# Redesigning a minibinder against an archaeal HxlR-type protein

The target is an HTH hxlR-type domain-containing protein from Archaea, and the binder is a 75-residue helical miniprotein.

Target sequence: MIEYKDSTVCIDPSLPLLNLIGKKYTMLVLGVAGNRGTRKNFNEILGDIPNSSSTIISRRLKDLQDHDLIQRIEGADGVSYSLTSFGQDVRDSLMPLLHLVEDKSSGRDANQSKHE

Starting design: NSKELDRKIKELLPILGIMEAIAESSDSEDLKAMADDIRQLRREMRAASSSSEKKAVIKKAKDLAYKFFELVMQN

The binder docks through helices 1 and 3. In helix 1, Leu12, Ile15 and Met19 cover target Pro96, Leu97 and Leu100, while Ile22 and Ser25 reach target Leu18, Asn19 and Ile21. In helix 3, Phe69 sits among target Met27, Leu28, Leu98 and Val101, and Met73 lies against target Lys24, Tyr25 and Leu28.

All structures and binding outcomes here are computed, and none has been measured. Each mutant is built on and compared with the reference, the best design up to that point.

## S26M, L31A and D63N

The interaction made by this mutant is predicted to keep about the strength of the reference. Binder loop residue 26 grazes target Asn19 as serine, and Gly22 too as methionine. Shortening binder Leu31 removes a faint contact with target Gly22, and binder residue 63 only brushes target Lys104 either way. Such marginal contacts probably contribute little, and the changes are dropped.

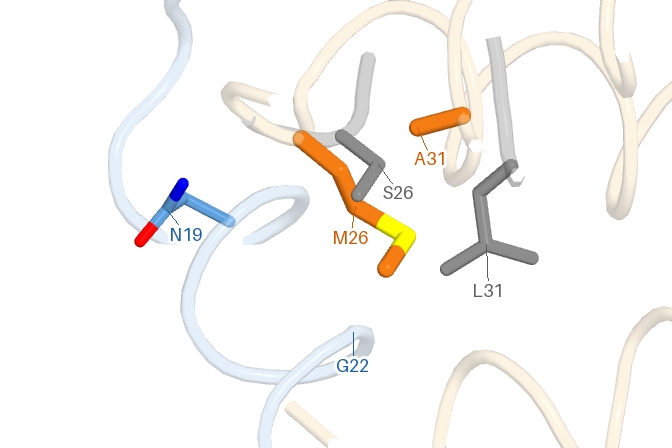
S26M and L31A near target Asn19 and Gly22, with old side chains gray, new ones orange and target residues blue. In every panel, a dashed line is a polar contact in that particular model; the description keeps to bonds found in a majority of the models.

## S25P and N75F

Owing to these changes, the modelled complex weakens sharply. Binder Ser25 hydrogen-bonds to the backbone of target Leu18 and Asn19. Proline rests against target Pro13 and Leu18, but it has neither a hydroxyl nor a backbone NH, and the hydrogen bonds disappear. At the binder's C-terminus, Phe75 skims target Lys24 as Asn75 does, but no longer Arg60. Either change could be responsible.

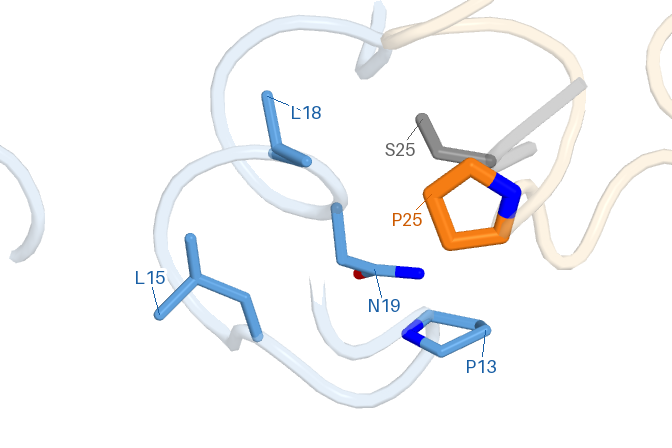
S25P beside target Pro13, Leu15, Leu18 and Asn19.

## A21R, S25A and Y66L

Predicted affinity improves over the reference. Binder Arg21 lays its long chain against target Leu18, which alanine hardly reaches. Binder Ala25 gives up the serine's side-chain hydrogen bonds but keeps the backbone bond to target Asn19, so the hydroxyl appears dispensable. In helix 3, Leu66 retains the tyrosine's contact with target Lys104 and adds Val101. Better nonpolar packing may explain the gain, though no single change can be credited. This mutant becomes the reference.

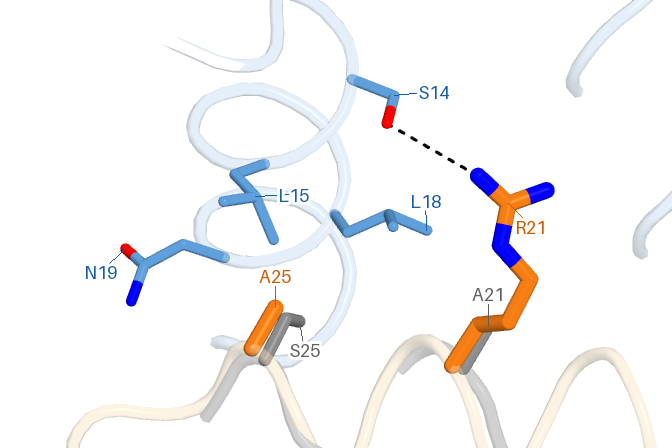
S25A and A21R beside target Ser14, Leu15, Leu18 and Asn19.

## I22V and M73E

For this binder, the pair is predicted to hinder binding severely. In the reference, binder Ile22 meets target Ile21, and binder Met73 covers target Lys24, Tyr25 and Leu28. The mutant cannot be placed reliably, so its contacts are unknown. Valine removes only a methyl group, whereas glutamate brings a charge to a largely nonpolar patch, making it the likelier cause.

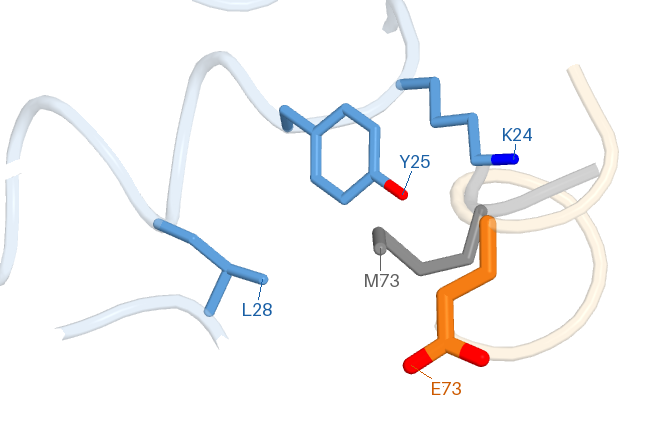
M73E laid onto the earlier design's pose, with target Lys24, Tyr25 and Leu28.

## I22V and L41R

Next to the reference, this mutant is expected to bind about equally well. Binder Val22 still reaches target Ile21, and residue 41, in binder helix 2, stays clear of the target as leucine or arginine. Valine's acceptance here points further toward Glu73 in the previous mutant. The reference stands.

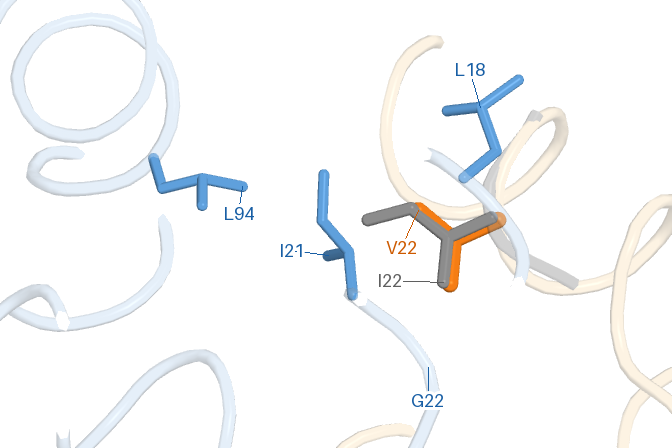
I22V among target Leu18, Ile21, Gly22 and Leu94.

## I22A and D63A

This mutant's computed interaction loses much of the reference's strength, and no dependable binding arrangement emerges. Alanine at binder position 22 may be too short to reach target Ile21. Alanine at 63 cannot form the salt bridge that binder Asp63 makes with target Lys104 in the current reference. The two effects cannot be separated.

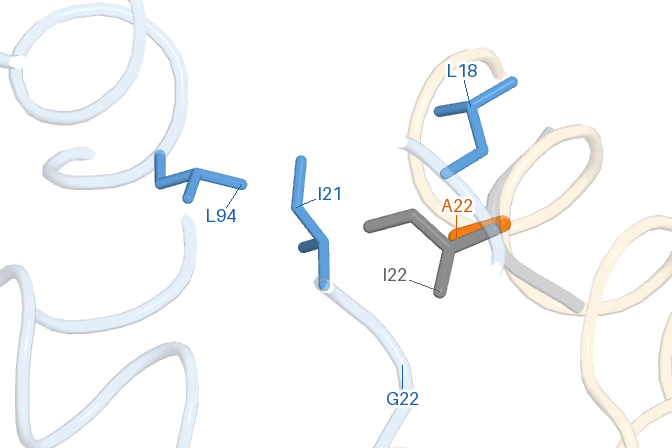
I22A laid onto the earlier design's pose, with target Leu18, Ile21, Gly22 and Leu94.

## S49R, F68W and M73E

With these changes, the complex is predicted to weaken greatly, and its geometry is uncertain. Binder Ser49 is a loop residue away from the interface. Binder Phe68 lies against target Leu97, where tryptophan's larger ring might crowd the fit. Glu73 again replaces the binder methionine beside target Tyr25 and Leu28, so tryptophan need not be at fault.

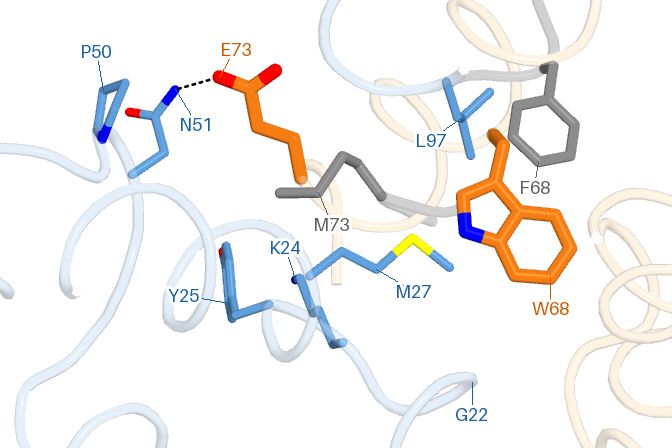
M73E and F68W with target Gly22, Lys24, Tyr25, Met27, Pro50, Asn51 and Leu97.

## F69L and M73G

Predicted affinity falls far below the reference. Binder Leu69 keeps the phenylalanine's contacts with target Met27, Leu98 and Val101, but trades Leu28 for Leu97. Binder Gly73, lacking a side chain, abandons target Tyr25 and Leu28 and only grazes Lys24. Binder Ile15 and Ala65 also leave target Leu100, and binder Val72 loses its backbone hydrogen bond to target Lys24. Removing this much bulk, with a helix-destabilizing glycine, probably loosens the whole interface.

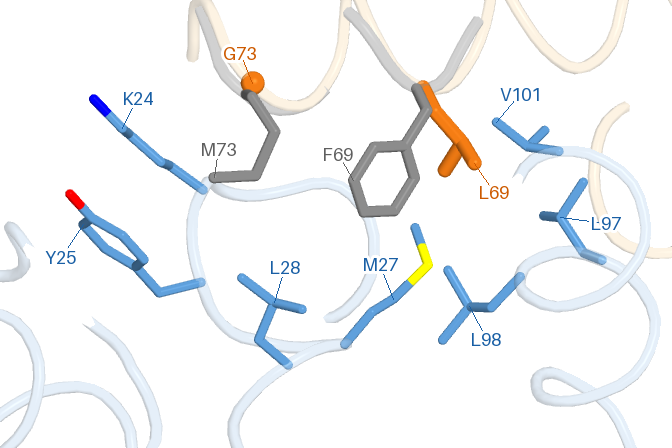
F69L and M73G with target Lys24, Tyr25, Met27, Leu28, Leu97, Leu98 and Val101.

## I22V, S50T and M73E

These changes are expected to hinder binding badly, and the mutant finds no convincing position on the target. Binder loop residue Ser50 has no regular target contact to lose, and Val22 has already proved able to reach target Ile21. Suspicion again falls on exchanging binder Met73, and its packing against target Leu28, for a charge.

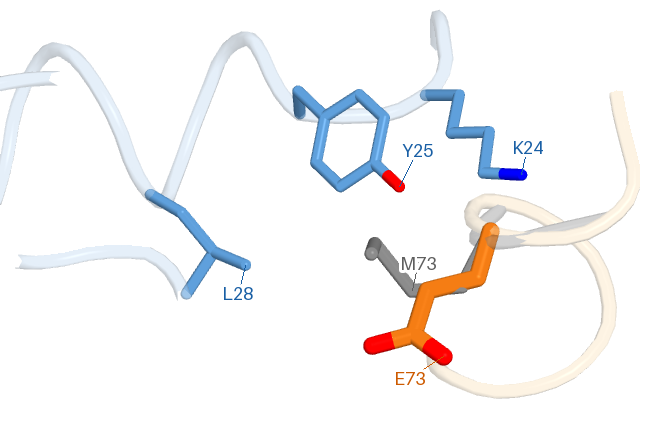
M73E superimposed on the earlier design's pose, near target Lys24, Tyr25 and Leu28.

## L12F, I15A and R21K

Compared with the reference, this mutant is predicted to bind far worse. Binder Phe12 and Lys21 preserve the contacts with target Leu100 and Leu18, respectively. Binder Ala15 still meets target Pro96 and Leu97 but falls short of Leu100. Helix 3 is affected too: binder Phe69 takes over target Leu97 from Phe68, and both Phe69 and Met73 lose target Leu28. A gap left by Ile15 could shift the binder, although the other changes may contribute.

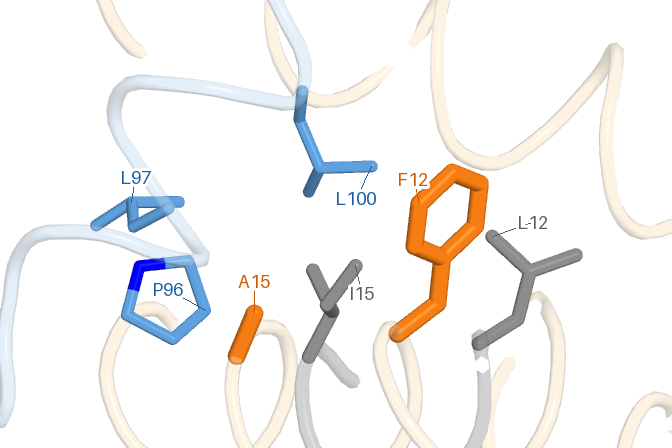
I15A and L12F against target Pro96, Leu97 and Leu100.

## R21I and I22K

The modelled interaction loses a great deal of strength, and the mutant has no trustworthy placement. Isoleucine at binder position 21 could in principle still cover target Leu18. Lysine at 22, however, puts a charge where the binder's isoleucine meets the nonpolar target Ile21. That mismatch is a plausible cause, though it is not tested alone.

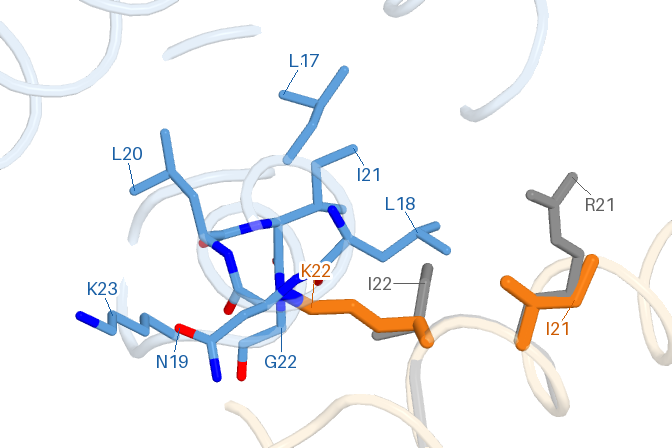
I22K and R21I laid onto the earlier design's pose, with target Leu17 through Lys23.

## R21L, I22V and M73E

After these changes, the predicted complex holds about as well as before. Binder Leu21 and Val22 maintain the contacts with target Leu18 and Ile21, and binder Ile18 gains one with target Ser93. Binder Glu73 loses target Leu28 but lies along Lys24 and hydrogen-bonds to the backbone of Tyr25. Glutamate can therefore be accommodated, though the contacts do not establish why it is here and not in the earlier mutants. The reference is unchanged.

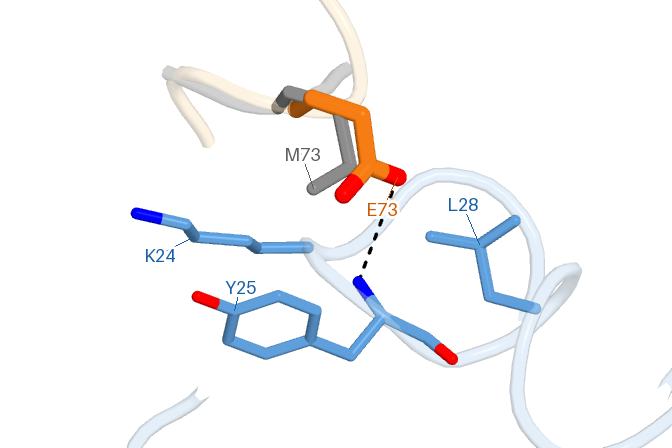
M73E beside target Lys24, Tyr25 and Leu28.

## L5D and I22V

Computed affinity rises above the reference. Binder residue 5 makes no lasting target contact as leucine or aspartate, although a negative charge near a helix's N-terminus can stabilize it. Binder Val22 stays against target Ile21, and binder Ile18 again picks up target Ser93. Since I22V with L41R is neutral, valine alone cannot be credited, and the contacts explain the gain only partly. Both changes enter the new reference.

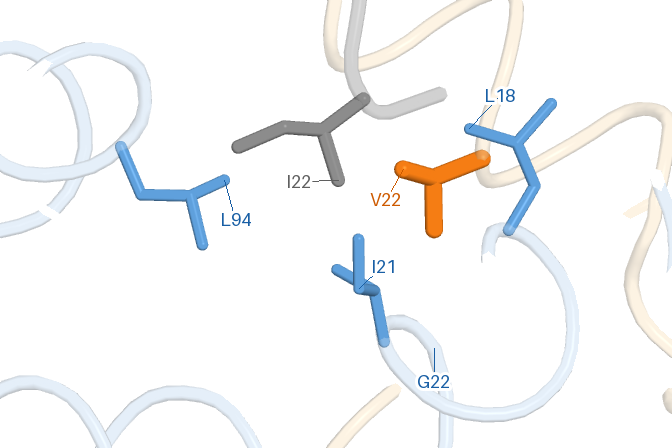
I22V with target Leu18, Ile21, Gly22 and Leu94.

## E11K and M73E

On the new reference, this pair is predicted to hinder binding heavily, leaving the docking unresolved. Binder Glu11, in helix 1, does not engage the target, though reversing its charge could act indirectly. The likelier cause is again the loss of binder Met73 from target Lys24, Tyr25 and Leu28, a change tolerated so far only alongside Leu21.

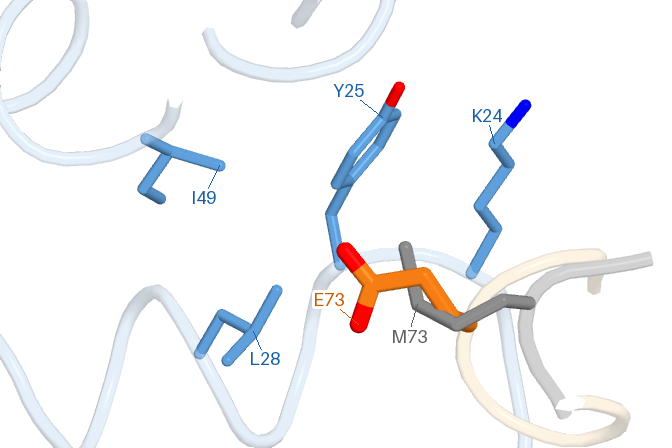
M73E laid onto the earlier design's pose, with target Lys24, Tyr25, Leu28 and Ile49.

## K8N, R21M and V22I

This mutant is expected to bind about as well as the reference. In that reference, binder Arg21 forms a salt bridge with target Asp12 and a hydrogen bond to the backbone of Pro13. Methionine keeps only the contact with target Leu18, so those polar bonds seem expendable. Binder Ile22 meets target Ile21 as valine does, binder Ile18 loses target Ser93, and binder residue 8 remains off the interface. Nothing is carried forward.

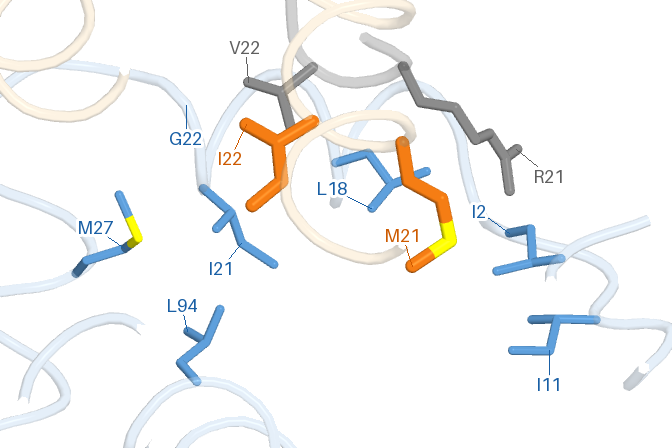
R21M and V22I with target Ile2, Ile11, Leu18, Ile21, Gly22, Met27 and Leu94.

## R21L, V57A and K62A

The predicted interaction roughly keeps its strength. Binder Leu21, like methionine, covers target Leu18 without arginine's polar bonds. In binder helix 3, residue 57 stays away from the target, while residue 62 touches target Leu100 as lysine and Lys104 as alanine. A nonpolar side chain at 21 again seems sufficient, and the reference stays.

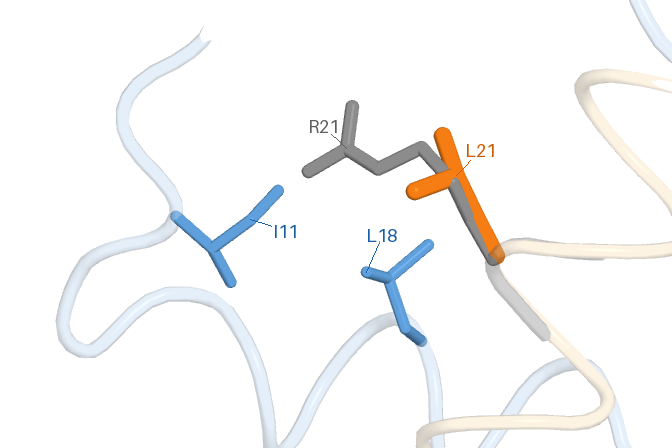
R21L near target Ile11 and Leu18, with the old binder laid onto the new pose.

## E4D, R21K and N75F

Owing to these changes, the computed complex weakens markedly. Binder residue 4 is outside the interface. Binder Lys21 keeps target Leu18 but loses the bonds to Asp12 and Pro13, a loss tolerated with leucine and methionine. Binder Phe75 lies against target Lys23, giving up the asparagine's hydrogen bond to the Gly22 backbone. Nearby, binder Val72 loses target Gly22 and its backbone bond to Lys24. A disturbed binder C-terminus may explain the drop, but Lys21 cannot be cleared.

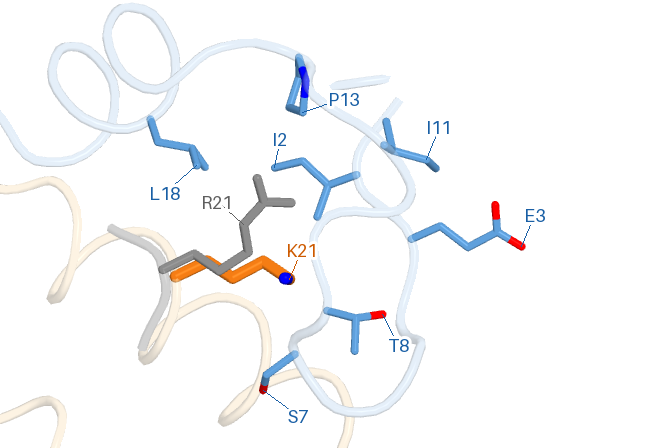
R21K with target Ile2, Glu3, Ser7, Thr8, Ile11, Pro13 and Leu18.

## The final design

The best design overall is the L5D and I22V mutant, which also inherits A21R, S25A and Y66L. It is predicted to bind far better than the start, with a confidently modelled interface.

Final sequence: NSKEDDRKIKELLPILGIMERVAEASDSEDLKAMADDIRQLRREMRAASSSSEKKAVIKKAKDLALKFFELVMQN

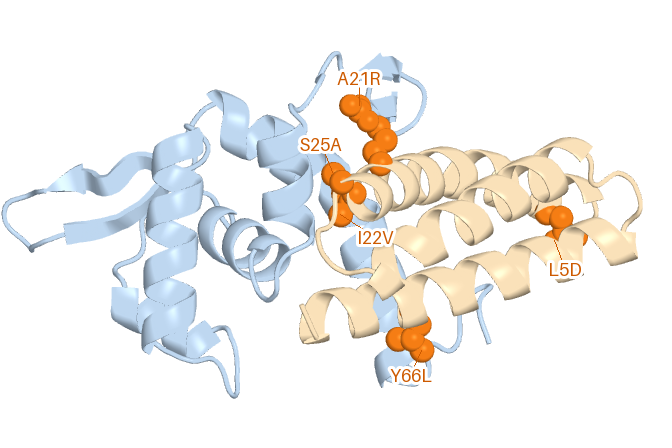
The final complex, with the target pale blue, the binder pale orange and side chains that differ from the start as orange spheres.

## What this target wants from a binder

The predictions favor broad nonpolar coverage from binder helices 1 and 3. Binder Leu12, Ile15, Met19, Ala65 and Phe68 cover the target patch around Leu97 and Leu100, while Phe69 and Met73 supply bulk against target Leu28 and its neighbors. Binder position 22 suits valine or isoleucine against target Ile21. Position 21 accepts arginine, leucine or methionine over target Leu18, and the best design has alanine at 25 and leucine at 66.

Polar contacts border this core. The favored design keeps backbone hydrogen bonds from binder Ala25 to target Asn19 and from binder Val72 to target Lys24. It also pairs binder Asp63 with target Lys104 and binder Asn75 with the target Gly22 backbone.

Since the changes come in groups, the cautions are inferences. The predictions argue against shrinking binder residues 15, 69 or 73, and against lysine at 21, alanine or lysine at 22, proline at 25 and phenylalanine at 75. Glutamate at 73 is tolerated in one combination and otherwise accompanies large predicted losses, so methionine is the safer choice there.